# Reading a RimO minibinder one side chain at a time

The target is the MTTase N-terminal domain of ribosomal protein uS12 methylthiotransferase RimO, from Campylobacter jejuni subsp. jejuni serotype O:2.

Target sequence: SKLYLMSLGCNKNLVDSEIMLGHLSAYELCDEPSKADVLIVNTCGFIDSAKKESINAILDLHEQRKKDSLLVVTGCLMQRYREELMKELPEVDLFTGVGDYERIDEMILKKTN

Starting minibinder sequence: PSPEERFARSFLRRMQTWVRIFGKDPDFAAKGNDAEALFSNPFVRADLSKLSPVLQRAVRAAFREFLKENQ

Modelled complex:
Amino acid sequence: SKLYLMSLGCNKNLVDSEIMLGHLSAYELCDEPSKADVLIVNTCGFIDSAKKESINAILDLHEQRKKDSLLVVTGCLMQRYREELMKELPEVDLFTGVGDYERIDEMILKKTN
Amino acid sequence: PSPEERFARSFLRRMQTWVRIFGKDPDFAAKGNDAEALFSNPFVRADLSKLSPVLQRAVRAAFREFLKENQ
Repeated sequence: SKLYLMSLGCNKNLVDSEIMLGHLSAYELCDEPSKADVLIVNTCGFIDSAKKESINAILDLHEQRKKDSLLVVTGCLMQRYREELMKELPEVDLFTGVGDYERIDEMILKKTN
Repeated sequence: PSPEERFARSFLRRMQTWVRIFGKDPDFAAKGNDAEALFSNPFVRADLSKLSPVLQRAVRAAFREFLKENQ
């Protein structure tokens, strides 16, 4: 399966993205959202422009992705806006939080069944 | 719908989504909830300018109406 990962914002998100990739080693990384079976957006909520960029990235990836792919949203926006994100973004298949990075593979497998 | 109409709907959806998710957070700042402040943003203006005058007016009107209903 092919994985597309978009890491937004700061160095902390890059480190968290590397942790997630370590738990997703069975996936082949790809750089084209339209070819990915799983797409992960690691969101940033540090400043207003990063918050807007995160929402735009989620919606842009949904427009580009394959119909049967899985769109996953994680990162620090989930710490502060979890309920709002879940309510307003029905396009997203799986929402995870910063505490879930080490279990990300299990959570994805559960959704693909 | 035409490519221009799809862009206009997507752009409106993004602004509405920002307000719905972030609009009640005092740290986000009131400028996200103020139509004139949002439309004055250079990047928002640049994206709006890609639309025909008719669609620009429609997007502005729809967003102003959205803000009234969400206040």

Every structure and every change in binding described here is a computational prediction rather than a measurement.

## Round 1: R14K

R14, on the binder's first helix, rests against target N56 and forms a salt bridge with target D60. Looking at R14K, the predicted binding verdict is favorable, and this variant becomes the incumbent, the design that later replacements build on. Lysine keeps both interactions and also reaches target L59. Its slimmer tip may fit this spot better while supplying the same charge.

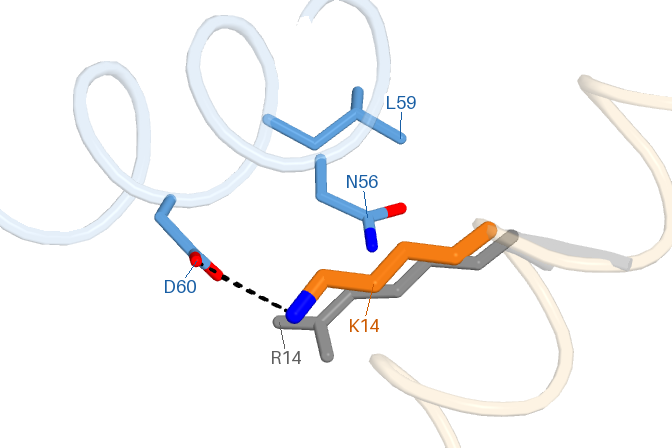
R14K beside target N56, L59 and D60, with the old side chain in gray, the new one in orange and target residues in blue. Dashes in these pictures mark polar contacts in a single prediction; the text goes by what most predictions agree on, which may be fewer bonds.

## Round 2: F43D

F43, on the binder's fourth helix, has no lasting contact with the target. The computed outcome of F43D is a gain in binding, so it is carried forward. Aspartate makes no lasting contact either, and binder K14 loses touch with target L59. The contacts do not explain this gain.

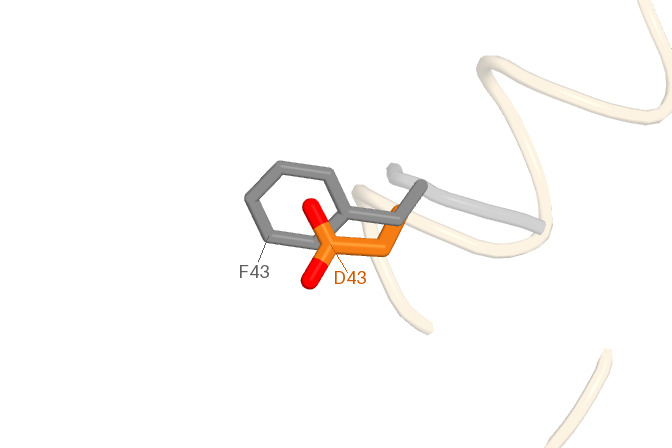
F43D, with no target residue near enough to draw.

## Round 3: F22A

The binder's F22 nestles among target K51, I55, L77 and Y81. With F22A, the binder is predicted to bind far less strongly, and the incumbent stays. Alanine reaches only Y81 of that group. Although binder K14 regains target L59, removing the ring probably leaves a largely hydrophobic pocket unfilled.

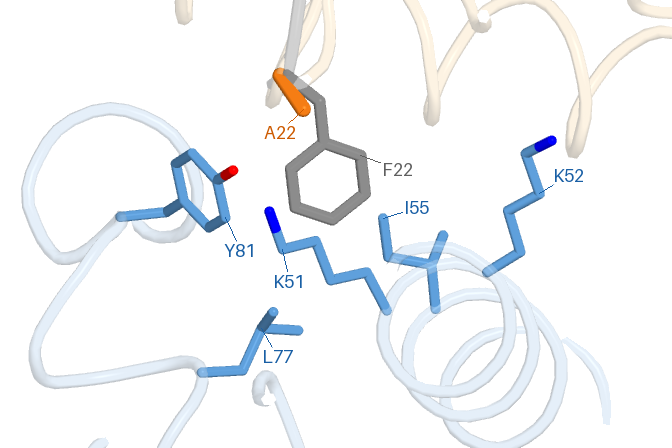
F22A among target K51, K52, I55, L77 and Y81.

## Round 4: F22Y

This replacement adds a hydroxyl to the same ring, which lies against target K51, I55, L77 and Y81. For F22Y, the modelled verdict is neutral, so phenylalanine remains. Tyrosine preserves those contacts and hydrogen bonds to the backbone of target K51. That bond may only repay the cost of taking the hydroxyl out of water.

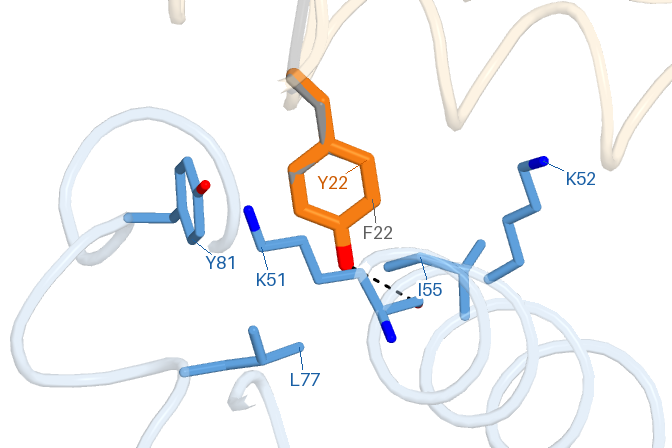
F22Y among target K51, K52, I55, L77 and Y81.

## Round 5: N41E

N41 sits in a binder loop and just grazes target K52. The predicted outcome of N41E is a gain in binding, and it joins R14K/F43D in the incumbent. Glutamate forms a salt bridge with target K52, as binder D43 now does, while binder K31 pairs with target D48. These attractions seem to outweigh placing the new negative charge near that same D48.

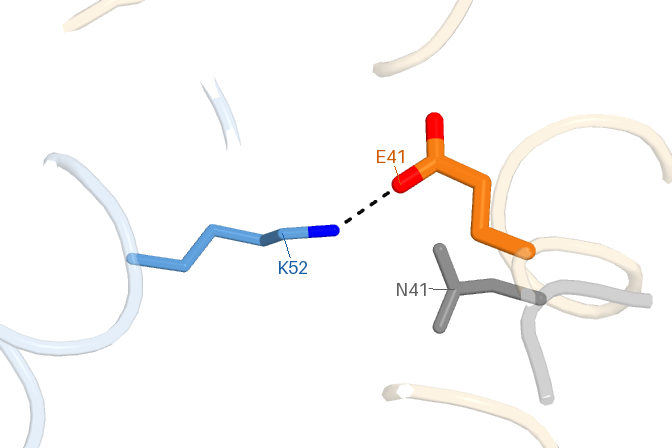
N41E beside target K52.

## Round 6: R20K

Binder R20 leans on target E88. Edited by R20K, the binder is expected to bind about as strongly, and the incumbent is unchanged. Lysine keeps the contact, and binder S10 picks up a hydrogen bond to target E63. Either long, positive side chain appears to suit this acidic neighbor.

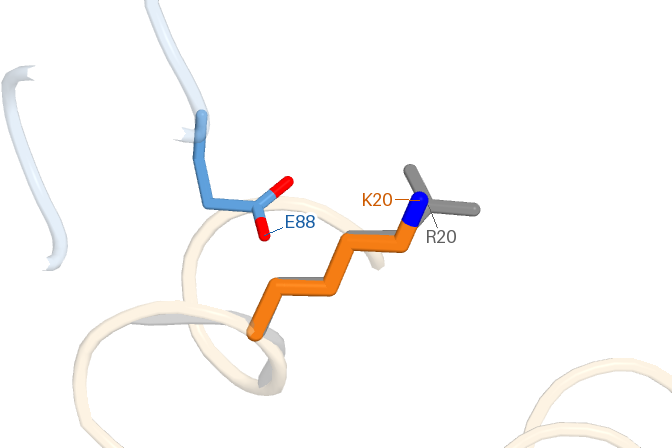
R20K beside target E88.

## Round 7: I21Q

I21, on the binder's first helix, is surrounded by target I55, Y81, E84, L85, E88 and L89. The computed verdict on I21Q is strongly unfavorable, and isoleucine stays. The variant cannot be placed reliably on the target, so its contacts are unknown. A polar amide is probably a poor match for a pocket with so much hydrophobic lining.

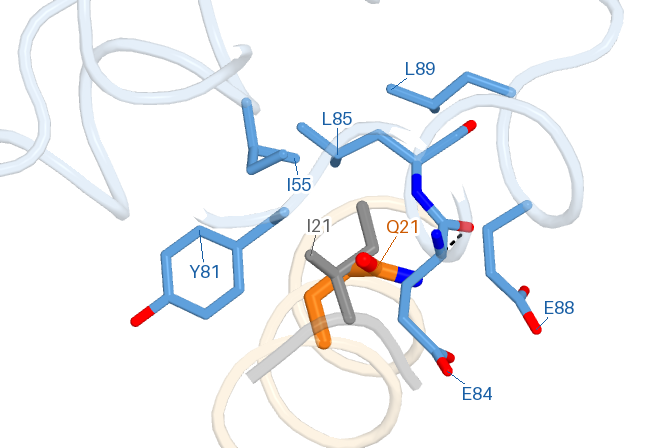
I21Q with target I55, Y81, E84, L85, E88 and L89.

## Round 8: T17A

Binder T17 touches target I55. The modelled outcome of T17A is no real change in binding, so threonine is kept. Alanine only brushes target I55 and L59. Elsewhere, binder R13 and R20 gain polar links to target E88, while binder K31 loses its salt bridge. Threonine's own contact seems to contribute little.

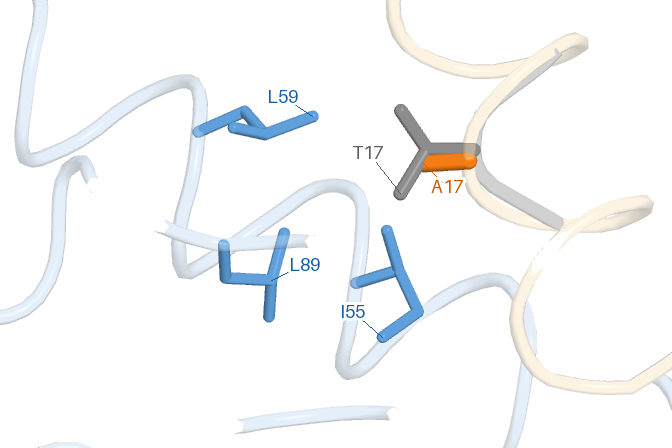
T17A near target I55, L59 and L89.

## Round 9: F28K

F28, on the binder's second helix, lies against target D48. With F28K, the binder is predicted to bind less strongly, and the replacement is dropped. Lysine keeps the contact and adds a salt bridge to D48, but binder K31 loses its own, and binder D25 no longer rests on target Y81. The new charge may merely displace an existing partner at the price of the ring.

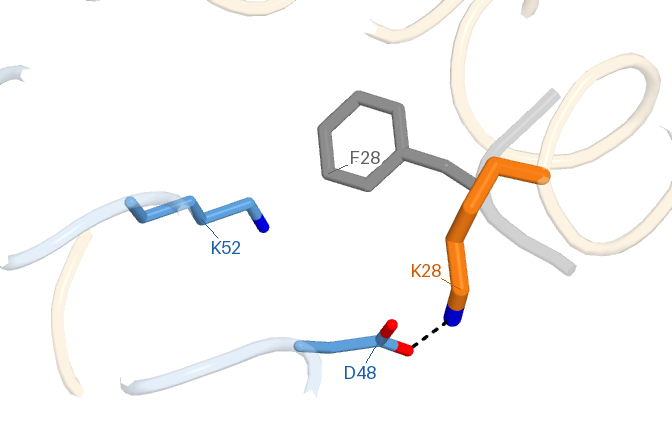
F28K beside target D48 and K52.

## Round 10: K31G

Binder K31 forms a salt bridge with target D48. Looking at K31G, the predicted verdict is neutral, and the incumbent stands. Glycine has no persistent contact with the target. The bridge appears dispensable, as is common for ion pairs that compete with water.

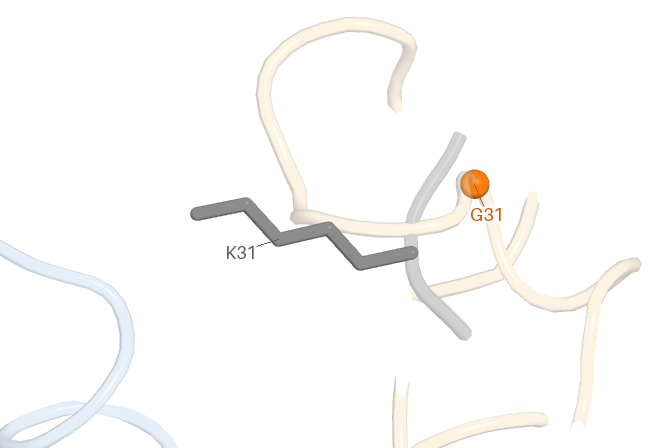
K31G, with the old binder laid onto the new pose and no target residue near enough to draw.

## Round 11: F28M

Here methionine takes the place of the binder ring that touches target D48. The computed outcome of F28M is a loss of binding, so F28 remains. Methionine contacts target D48 and K51, but their salt bridges to binder K31 and D25, respectively, disappear, and gains elsewhere do not compensate. Taken with F28K, this suggests that a rigid ring supports the region better than a flexible chain.

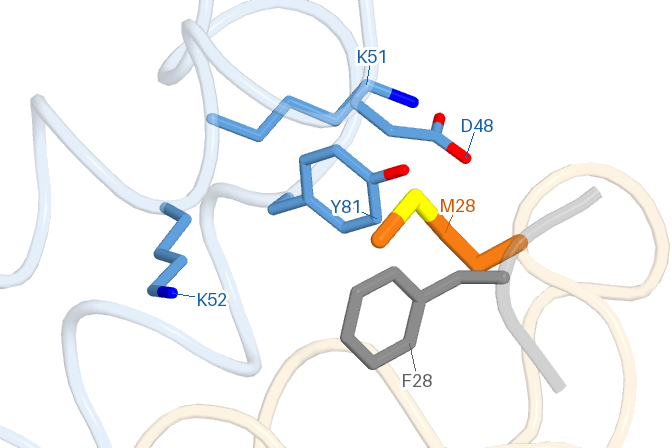
F28M near target D48, K51, K52 and Y81.

## Round 12: I21E

Binder I21 occupies the pocket formed by target I55, Y81, E84, L85, E88 and L89. Given I21E, the binder is expected to bind far less strongly, and the incumbent holds. As with glutamine, no trustworthy bound arrangement emerges. Burying a polar group is the likely shared problem, and glutamate may also be repelled by target E84 and E88.

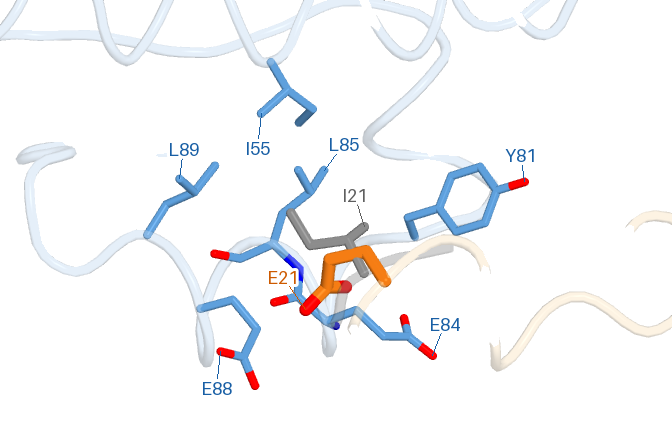
I21E laid onto the earlier design's pose, with target I55, Y81, E84, L85, E88 and L89.

## Round 13: S40K

S40, on the binder's third helix, makes no consistent contact with the target. For S40K, the modelled verdict is neutral, and serine stays. Lysine finds no partner either, which probably explains the result. Binder E41 is no longer close to the like charge of target D48, without evident benefit.

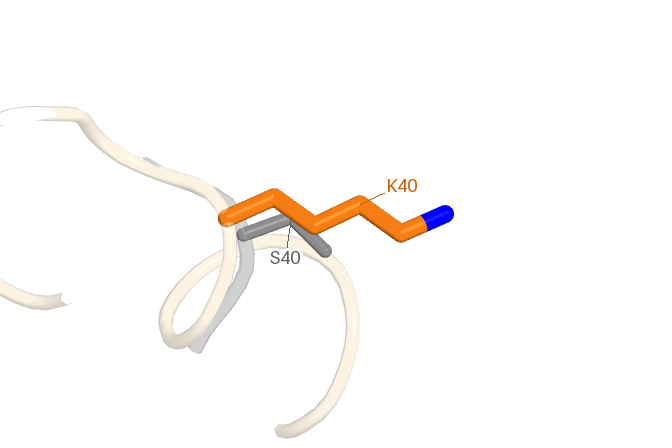
S40K, with no target residue close enough to show.

## Round 14: F22Q

Binder F22 spans target K51, I55, L77 and Y81. The predicted outcome of F22Q is a loss of binding, and the variant is set aside. Glutamine keeps target K51 and Y81 but misses the hydrophobic I55 and L77. The loss is milder than with alanine, consistent with partly filling a space that an aromatic ring fills well.

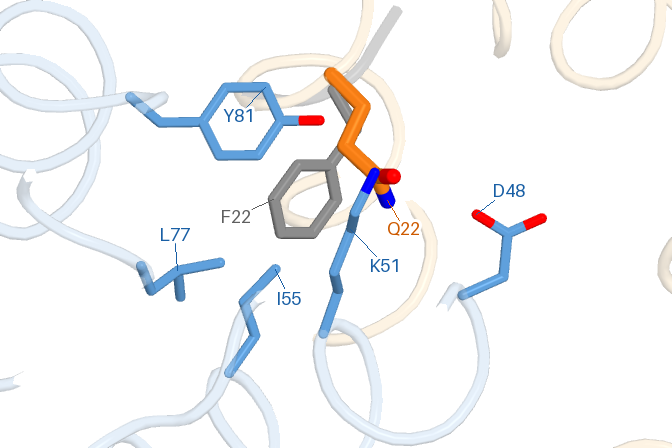
F22Q among target D48, K51, I55, L77 and Y81.

## Round 15: K14R

Binder K14 contacts target N56 and pairs with target D60. With K14R, the binder is computed to bind far less strongly, so lysine is retained. Arginine makes the same contacts, while binder R13 loses target L59 and binder K31 loses target D48. The direction agrees with round 1, but the contacts do not account for so large a drop.

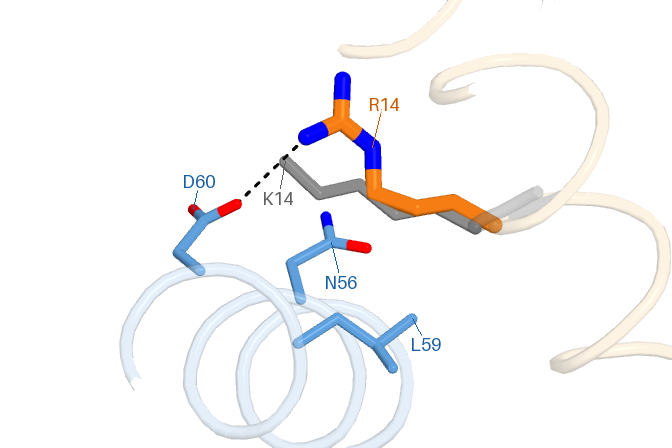
K14R beside target N56, L59 and D60.

## Round 16: K14S

Serine now replaces the binder lysine that meets target N56 and D60. The predicted verdict on K14S is unfavorable, and K14 stays. Serine hydrogen bonds to N56 but gives up the salt bridge to D60, and binder K31 loses its bridge too. Reach and charge probably help here, although arginine shows that they are not sufficient.

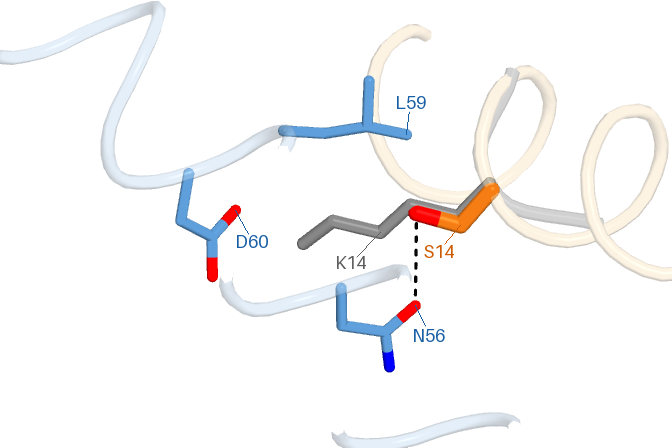
K14S beside target N56, L59 and D60.

## Round 17: T17F

Binder T17, which rests on target I55, is exchanged for a large aromatic residue. The modelled outcome of T17F is essentially unchanged binding, and it is not adopted. The ring reaches target L59, E88 and L89, but binder R13 loses target L59 and E91, and binder I21 loses target E84. The gains and losses plausibly cancel.

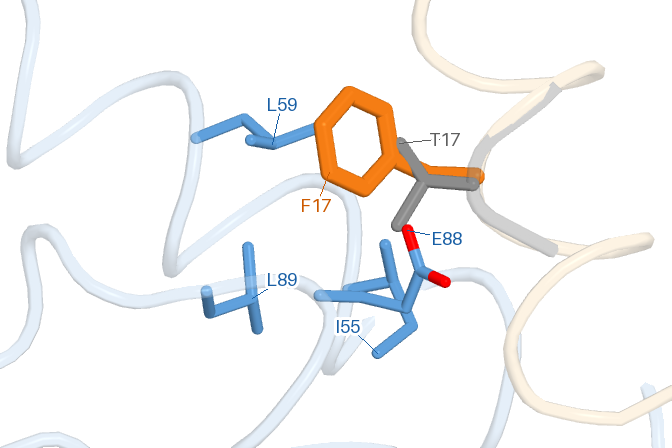
T17F among target I55, L59, E88 and L89.

## Round 18: S10M

Binder S10 makes only glancing contact with target D60 and E63. Edited by S10M, the binder is predicted to bind about as strongly, leaving the incumbent in place. Methionine settles against target L59 and E63, and binder R20 gains a salt bridge to target E88. This extra contact may be too peripheral to matter.

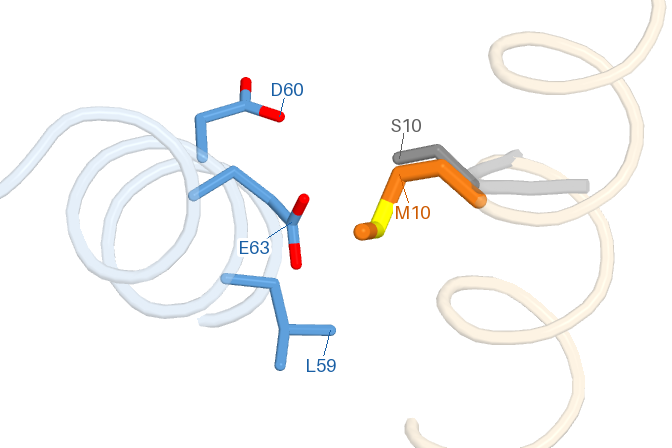
S10M near target L59, D60 and E63.

## Round 19: T17K

This replacement puts a positive charge where binder T17 meets target I55. Looking at T17K, the computed verdict is neutral, and threonine remains. Lysine lies along target L59 and hydrogen bonds to the backbone of target E88, while binder R13 loses L59. As with phenylalanine, a longer side chain seems to take over its neighbor's contact for no net gain.

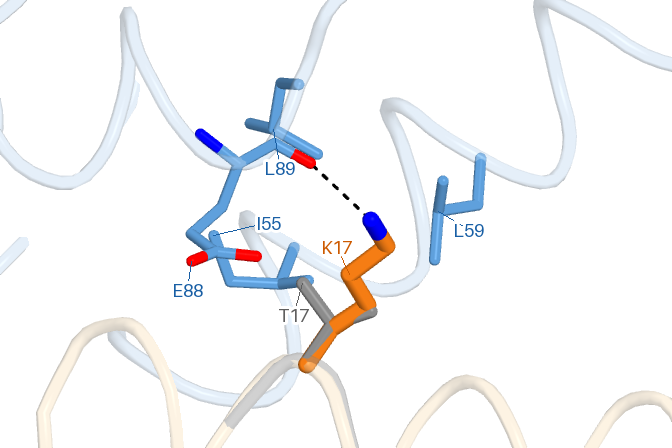
T17K among target I55, L59, E88 and L89.

## What this target wants from a binder

The best design overall carries R14K/N41E/F43D. It is predicted to bind far better than the starting design, and its interface is modelled with confidence.

Final sequence: PSPEERFARSFLRKMQTWVRIFGKDPDFAAKGNDAEALFSEPDVRADLSKLSPVLQRAVRAAFREFLKENQ

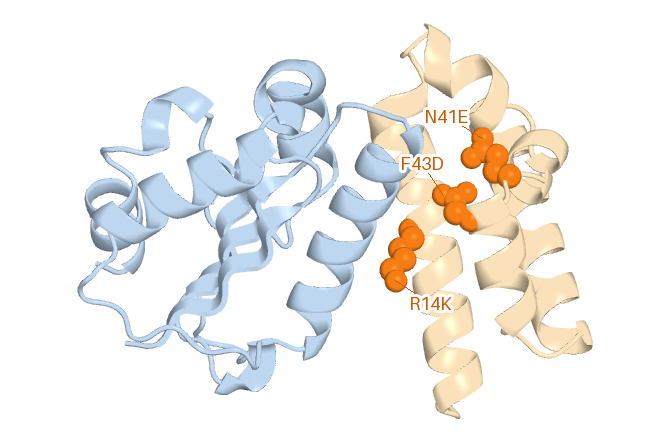
The whole final complex, with the target in pale blue, the binder in pale orange and the R14K/N41E/F43D side chains as orange spheres.

Above all, the predictions favor hydrophobic anchors on the binder's first helix. Position 21 does best with isoleucine, among the residues tried, in the pocket around target I55, Y81, L85 and L89. Position 22 wants an aromatic ring, either phenylalanine or tyrosine. On the second helix, phenylalanine at 28 is preferred over lysine or methionine. Binder W18 lies against target K52, I55 and N56, and binder D25 engages target K51, R80 and Y81, but neither is varied, so their importance is untested.

Around this core, the predictions favor particular charges: lysine at binder position 14, facing target D60, and acidic residues at 41 and 43, near target K52. D43 helps even before its salt bridge appears, so that pairing may be only part of its value. Binder positions 10, 17, 20, 31 and 40 tolerate the replacements tried without improving.

The predictions argue against polar residues at binder position 21, removing the rings at 22 or 28, and arginine or serine at 14. They also give little reason to chase extra contacts for their own sake, since a new interaction often arrives at a neighbor's expense.